# Designing a minibinder against amidophosphoribosyltransferase

A surface that mixes charged and oily groups poses an awkward chemical problem. Hydrophobic side chains benefit from being covered, while charged ones give up their surrounding water reluctantly unless a suitable partner replaces it. This largely helical site on amidophosphoribosyltransferase has both, with aromatic and aliphatic residues lying close to aspartates, arginines and a lysine.

Target sequence: MVERSKDWIRQAERDLAVAEDLLGAEDFEWSCFVAQQAAEKGIKAVLQRLNASAWGHSVFELMRIMSNKVEVNEELLNCARSLDRYYVPTRYPNGFESGSPYEYFTRRDAEDAIVCSRRIIEFCNGILA

The starting design was an 82-residue minibinder: SYLEVRNRLVAFREHAAEDESPEMHQAIANALKAVLRKGARETGDPRLKEKFQRIVARIEQMQGEGESLEAILEAAQEMLEQ

Computed backbone of the complex, before any changes:
Amino acid sequence: MVERSKDWIRQAERDLAVAEDLLGAEDFEWSCFVAQQAAEKGIKAVLQRLNASAWGHSVFELMRIMSNKVEVNEELLNCARSLDRYYVPTRYPNGFESGSPYEYFTRRDAEDAIVCSRRIIEFCNGILA
Amino acid sequence: SYLEVRNRLVAFREHAAEDESPEMHQAIANALKAVLRKGARETGDPRLKEKFQRIVARIEQMQGEGESLEAILEAAQEMLEQ
């Protein structure tokens, strides 16, 4: 169980590195998605350490559950809210032009997503240390 | 450099082995292309530049044919080590 939460946090860090690679290639849509995935895994690592059951893919809902057990500031909650925009990239087919919001994400969106994800993961690492 | 690309490829293979999500597998394949394209832009060695570009082209072909991420990563590693 403790070993499982360390696996989750390592996966979160790997995801964040992938998001950074994608930002560098100007693949902002995929960078945002992966940044959301990284934060989700970081919070799940903490919830597993705390013996809390957590389901789903909403970073904000997972953060709220975590906030029942540890103090979480408003900045982290806002980061979590922002990242939830990026959870469902499979609803927007790759390489197709469409009016989907996902296809209009900018460099700033990806940069903000990575900053938010890193803040959440650093917070989670601090709890797991 | 060659070593930086190779090390990232090894990390991608380890990542892929632990994550079964189709979306994450697609993201990893896209990230590998990003790393190779960056390597091609930054190297001063024209033979290595051409190699990285050929690997990107192979990945795109395999993605278009629906090949698994495992197959893509194996092919990329074999081409890199030629």
């Amino acid at each position: 169980m403790v070993e499982r939460s360390k696996d989750w946090i390592r996966q979160a860090e790997r995801d964040l590195a992938v998001a950074e690679d994608l930002l560098g290639a100007e693949d902002f849509e995929w960078s945002c998605f992966v940044a959301q995935q990284a934060a989700e895994k970081g919070i799940k690592a903490v919830l597993q350490r705390l013996n809390a059951s957590a389901w789903g893919h909403s970073v904000f809902e997972l953060m709220r559950i975590m906030s029942n057990k540890v103090e979480v500031n408003e900045e982290l909650l806002n980061c979590a809210r922002s990242l939830d925009r990026y959870y469902v990239p499979t609803r927007y087919p790759n390489g197709f032009e469409s009016g989907s919001p996902y296809e209009y994400f900018t460099r700033r969106d990806a940069e903000d997503a990575i900053v938010c994800s890193r803040r959440i993961i650093e917070f989670c690492n601090g709890i797991l240390a | 450099s060659y070593l930086e690309v190779r090390n990232r490829l090894v990390a991608f293979r380890e990542h892929a082995a632990e994550d079964e999500s189709p979306e994450m597998h697609q993201a990893i394949a896209n990230a590998l292309k990003a790393v190779l394209r960056k390597g091609a832009r930054e190297t001063g060695d024209p033979r290595l530049k051409e190699k990285f570009q050929r690997i990107v082209a192979r990945i795109e072909q395999m993605q278009g044919e629906g090949e698994s991420l495992e197959a893509i990563l194996e092919a990329a590693q074999e081409m890199l080590e030629q």

The binder met the target with its first two helices and the loop between them. Each trial made one or two mutations in the best design so far and was compared with that design. All structures and effects on binding came from computation rather than experiment.

Trial 1. The binder's second helix received glycine in place of Ala27 and serine in place of Ala34. Ala27 had rested against the target's Trp30, while Ala34 had only grazed its Asp21 and Ala25. The pair was predicted to diminish binding and was dropped. Ser34 settled against Ala25, but Gly27 made just faint contact with target Val18, Leu22 and Trp30. Glycine removes a methyl group and tends to loosen helices, which may explain the loss, although the serine could share the blame.

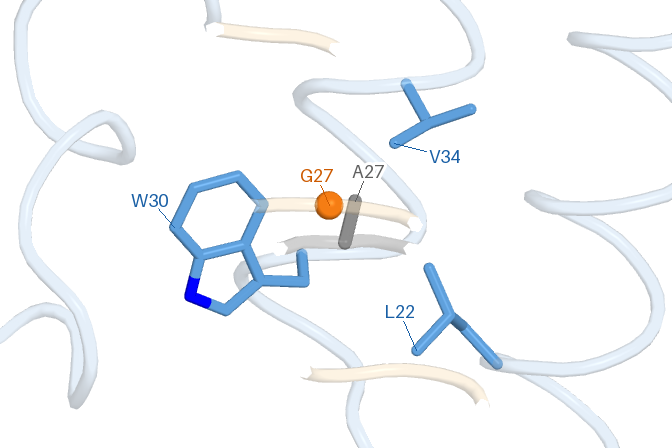
Glycine in place of Ala27 near target Leu22, Trp30 and Val34, with the old side chain in gray, the new residue in orange and the target in blue. Each close-up shows one of several predicted models, with close polar atoms joined by dashes; the discussion ignores those that don't recur across predictions.

Trial 2. Valine went in place of Ala34, the binder residue that lightly brushed target Asp21 and Ala25. The predicted effect was negative, so alanine stayed. Val34 pressed against Ala25, but the binder's Ala31 lost its contact with target Leu22. A branched side chain, less comfortable in a helix, may have disturbed the fit one turn away.

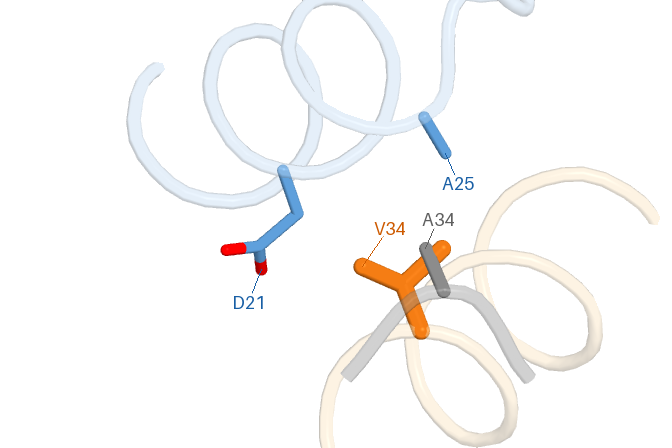
Valine in place of Ala34, beside target Asp21 and Ala25.

Trial 3. The same position, at the fringe of target Asp21 and Ala25, took glutamate in place of Ala34. This mutation was predicted to diminish binding and was set aside. Glu34 lay against Ala25, bringing a negative charge near Asp21. Repulsion could not explain the valine result, however, so the broader inference was that this spot suits a small, helix-favoring residue.

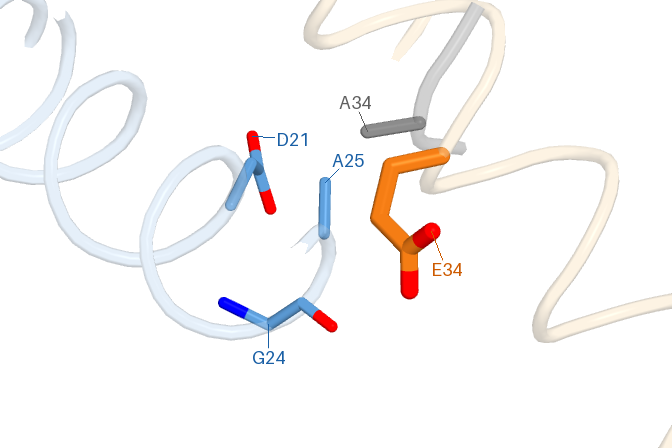
Glutamate in place of Ala34, with target Asp21, Gly24 and Ala25.

Trial 4. This trial combined lysine in place of Phe12 with tyrosine in place of Met24. Phe12, on the first helix, had covered target Val18, and Met24, on the second, had nestled among target Asp15, Val34 and Gln37. The predicted effect was strongly negative, and neither mutation was kept. No reliable bound arrangement emerged, leaving no new contacts to inspect. Either a charge facing Val18 or a rigid ring in methionine's space could have been responsible.

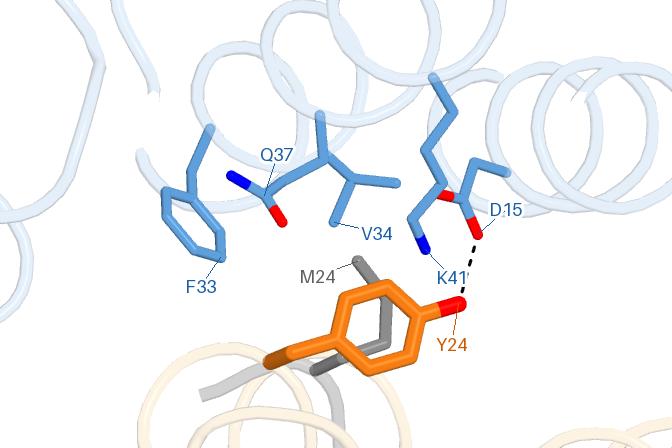
Tyrosine in place of Met24, with target Asp15, Phe33, Val34, Gln37 and Lys41.

Trial 5. Glutamine was tried in place of Met24, changing only the side chain lodged against target Asp15, Val34 and Gln37. It was predicted to diminish binding sharply, and methionine remained. Again the binder could not be placed with confidence. Glutamine is similar in size but ends in a polar amide, which suggested that this position depends on hydrophobic character.

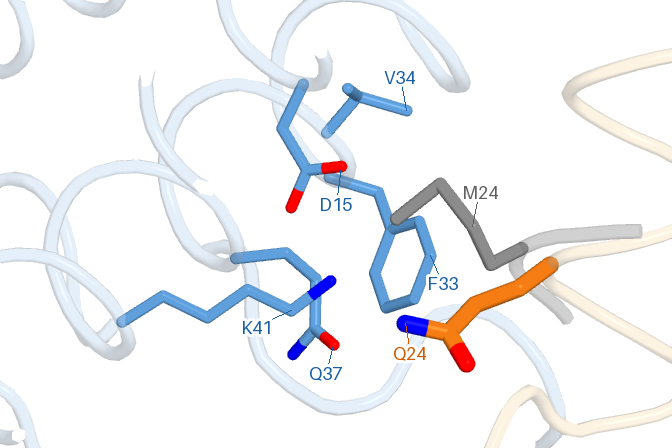
Glutamine in place of Met24, overlaid on the earlier design's pose among target Asp15, Phe33, Val34, Gln37 and Lys41.

Trial 6. The binder took aspartate in place of Glu18 and arginine in place of Met24. Glu18 had formed a salt bridge with target Arg14, and Met24 had touched target Asp15, Val34 and Gln37. Together the mutations had a large negative predicted effect and were discarded. The complex had no trustworthy geometry, as with the earlier replacements of Met24. Burying arginine's charge was therefore the likelier problem, though the shorter acid was not tested alone.

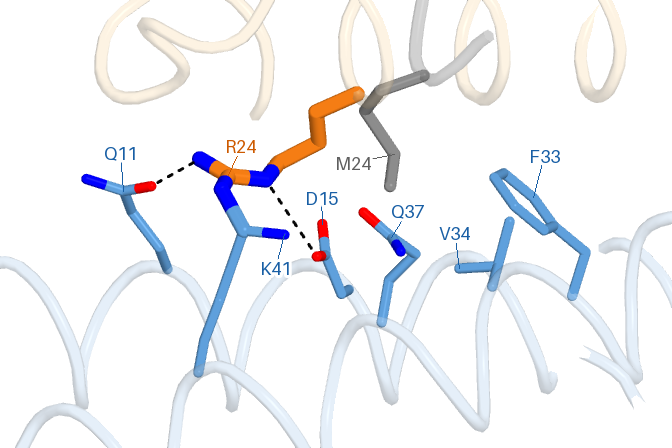
Arginine in place of Met24, with target residues including Asp15, Val34, Gln37 and Lys41.

Trial 7. Methionine went in place of Glu23, which had leaned on target Phe33 and Thr90 from early in the binder's second helix. The mutation was predicted to boost binding, and this became the best design so far. Met23 kept the contact with Phe33, though not with Thr90. The gain plausibly came from no longer holding a water-loving carboxylate against an aromatic ring.

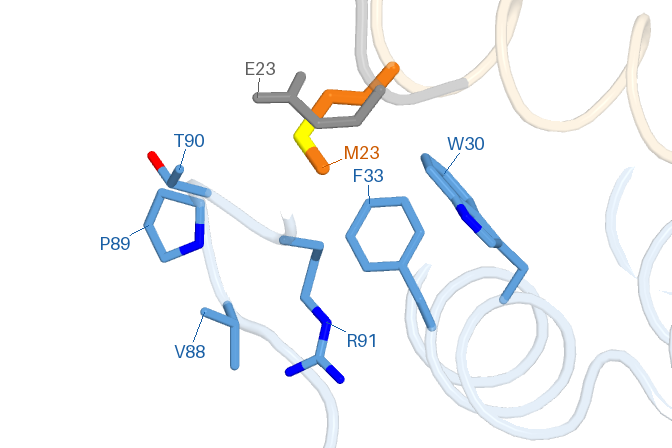
Methionine in place of Glu23, near target Trp30, Phe33 and the stretch from Val88 to Arg91.

Trial 8. The first helix received tyrosine in place of His15, which had lain against target Arg14 and Asp15 and hydrogen-bonded to the latter. The predicted effect was strongly negative, so histidine was retained. Tyr15 preserved those interactions, reached target Val18 and added a hydrogen bond to target Lys41. These contacts did not explain the loss, although the larger ring may have crowded the charged groups around it.

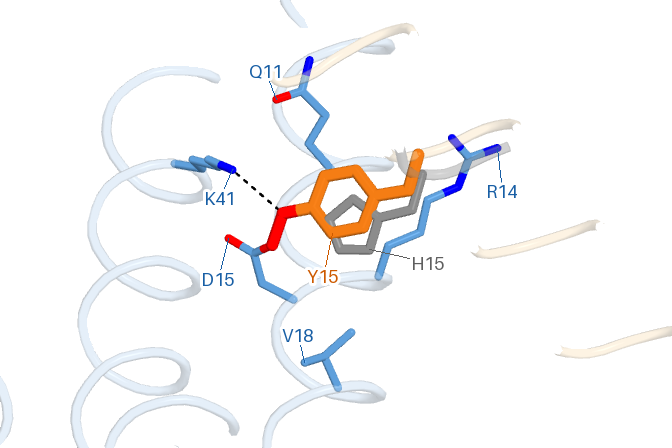
Tyrosine in place of His15, among target Gln11, Arg14, Asp15, Val18 and Lys41.

Trial 9. Glutamine was put in place of Met23, the binder's recently introduced partner for target Phe33. Predicted binding was essentially unchanged, and methionine stayed. Gln23 touched target Trp30, Phe33 and Thr90 and hydrogen-bonded to the backbone of target Val88. Since a neutral amide served about as well as methionine, the earlier gain probably owed more to removing charge than to adding hydrophobicity.

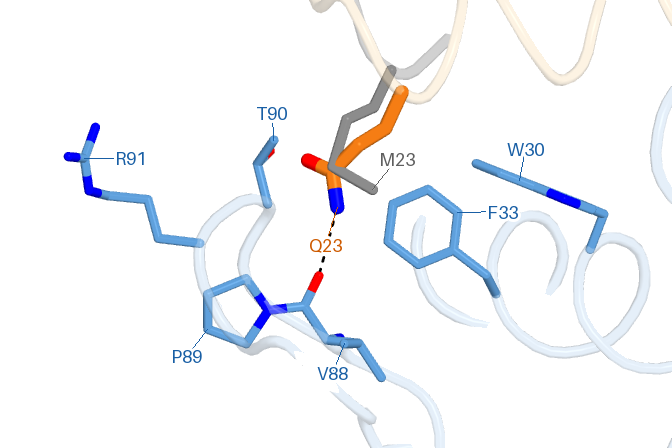
Glutamine in place of Met23, with target Trp30, Phe33, Val88 and Thr90.

Trial 10. Leucine in place of Glu18 was paired with arginine in place of Val35. In the best design so far, Glu18 formed salt bridges with target Arg10 and Arg14, while Val35 sat against target Asp21. The predicted effect was neutral, and the pair was not adopted. Leu18 contacted target Gln11, and Arg35 made a salt bridge with Asp21. Charge pairing gained in one place may have offset its loss in another, or neither change mattered much.

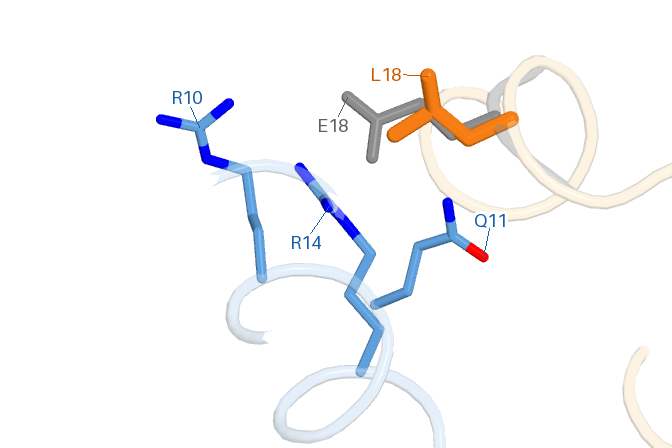
Leucine in place of Glu18, beside target Arg10, Gln11 and Arg14.

Trial 11. The second helix took tyrosine in place of Val35, which had abutted target Asp21. This was predicted to diminish binding greatly, and valine was kept. Tyr35 scarcely reached Asp21, and the binder's Met24 exchanged its contact with target Gln37 for one with target Val18. A change so far from the mutation suggested that accommodating the ring had shifted the helix.

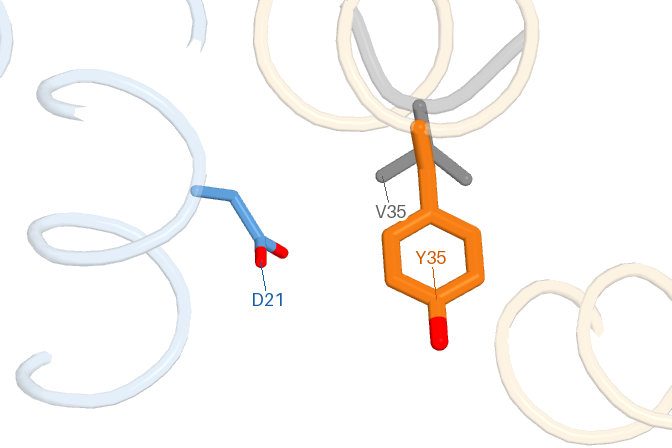
Tyrosine in place of Val35, near target Asp21.

Trial 12. The binder received isoleucine in place of Gln26 and leucine in place of Asn30, one helical turn apart. Gln26 had rested on target Trp30, whereas Asn30 had only skimmed target Leu22, Asp27 and Trp30. The predicted effect was positive, and both mutations joined Met23 in the best design so far. Ile26 and Leu30 each lay against the tryptophan. Its broad ring probably favored hydrocarbon neighbors over polar amides, but neither mutation could be credited separately.

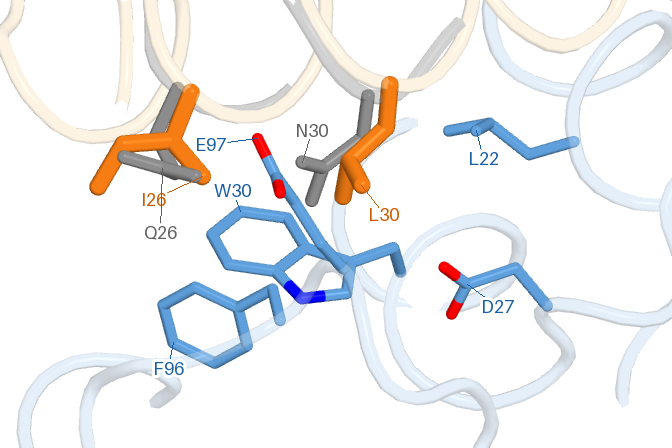
Isoleucine in place of Gln26 and leucine in place of Asn30, with target Leu22, Asp27, Trp30 and Phe96.

Trial 13. Histidine went in place of Arg8, and arginine in place of Gln63. Arg8 had made a salt bridge with target Asp21, while Gln63, on the binder's third helix, had no consistent contact with the target. The combination was predicted to diminish binding and was left behind. His8 hardly met Asp21, Arg63 found no lasting partner, and the binder's Glu18 gained contact with target Gln11. Losing the salt bridge seemed the most likely cause, as histidine is shorter and usually uncharged.

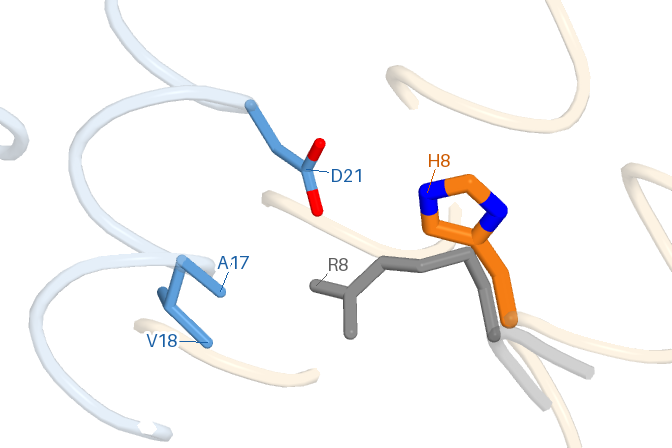
Histidine in place of Arg8, near target Ala17, Val18 and Asp21.

Trial 14. Asparagine in place of Asp19 accompanied valine in place of Met23. From the binder's loop, Asp19 had paired with target Lys41 while sitting near the like charge of target Asp15. Met23 by now touched both Trp30 and Phe33 on the target. Predicted binding held about level, so the best design so far stood. Asn19 made only glancing contact with target Gln11, Asp15 and Lys41, and Val23 kept both aromatic neighbors. Neutralizing the aspartate may have removed an attraction and a repulsion together.

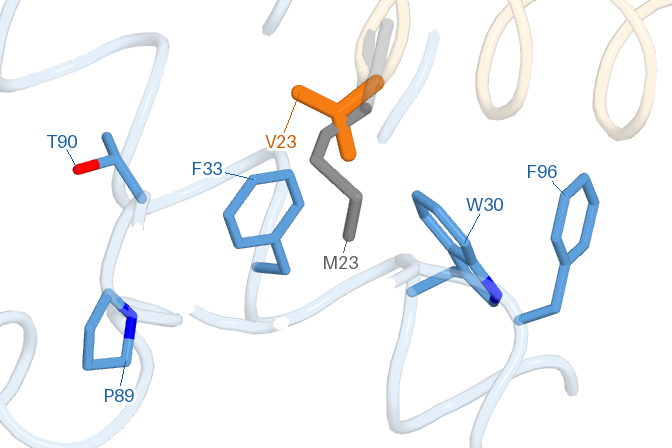
Valine in place of Met23, with target Trp30, Phe33, Pro89, Thr90 and Phe96.

Trial 15. This trial put phenylalanine in place of His15 and methionine in place of Gln63. His15 had contacted target Arg14 and Asp15, with a hydrogen bond to the aspartate, and Gln63 had lacked a regular target partner. The predicted effect was negative, and neither was carried forward. Phe15 touched target Arg14, Asp15 and Val18 without that bond, Met63 remained unengaged, and the binder's Met24 lost contact with Asp15. Because tyrosine had kept the bond and still fared poorly, histidine's compact size probably mattered alongside its polarity.

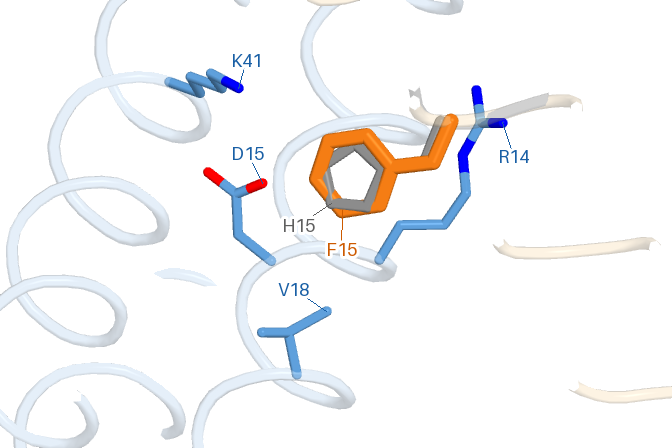
Phenylalanine in place of His15, among target Arg14, Asp15, Val18 and Lys41.

Trial 16. Asparagine was tried in place of Arg8, the binder's salt-bridge partner for target Asp21. The mutation was predicted to diminish binding, so arginine stayed. Asn8 only brushed Asp21, although the backbone of the binder's Ala11 gained a hydrogen bond to target Arg14. Taken with the histidine result, this pointed to a need for reach and positive charge at position 8.

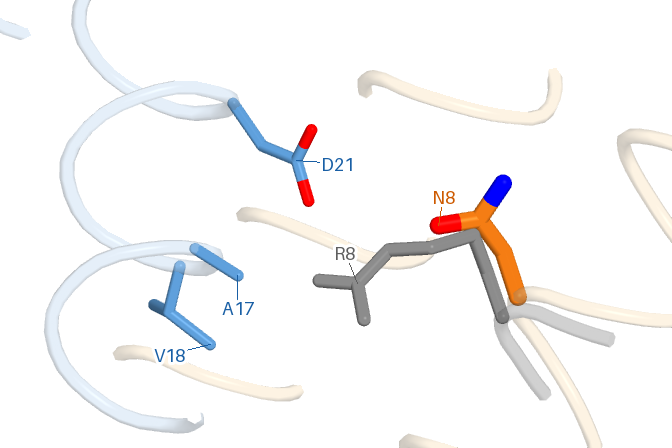
Asparagine in place of Arg8, beside target Ala17, Val18 and Asp21.

The best design overall came from trial 12. It carried methionine in place of Glu23, isoleucine in place of Gln26 and leucine in place of Asn30. Together these were predicted to boost binding greatly over the start, and the interface was modelled with confidence.

Final sequence: SYLEVRNRLVAFREHAAEDESPMMHIAIALALKAVLRKGARETGDPRLKEKFQRIVARIEQMQGEGESLEAILEAAQEMLEQ

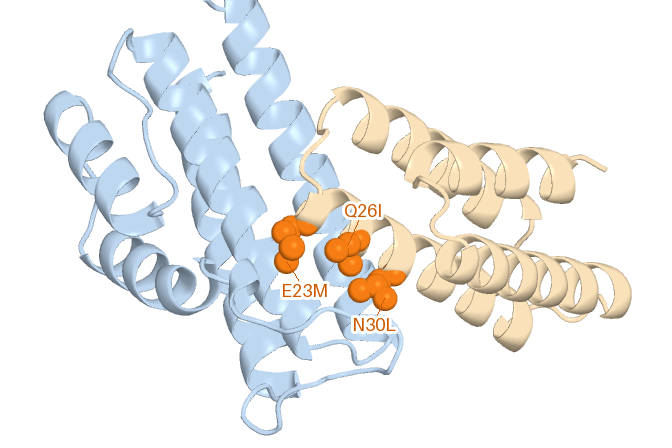
The whole final complex, with the target in pale blue, the binder in pale orange and the side chains that differ from the start as orange spheres.

For this target, the predictions favored a hydrophobic face on the binder's second helix, with Met23, Ile26, Ala27 and Leu30 gathered around target Trp30 and Met23 also meeting Phe33. Position 23 appeared mainly to need an uncharged side chain, since glutamine served about equally well, as did valine in a paired change. Met24, against target Asp15, Val34 and Gln37, was much less forgiving: every variant with a polar, charged or aromatic replacement lost its defined fit.

On the first helix, the predictions favored a long, positive Arg8 for target Asp21 and a compact, hydrogen-bonding His15 for target Asp15. Phe12 covered target Val18, Glu14 and Glu18 paired with the target's arginines, and Asp19 paired with its Lys41, although their individual contributions were not isolated. The changes to avoid were an acid at binder position 23, short neutral residues at 8, larger rings at 15, tyrosine at 35, anything tried that was bigger than alanine at 34, and possibly glycine at 27.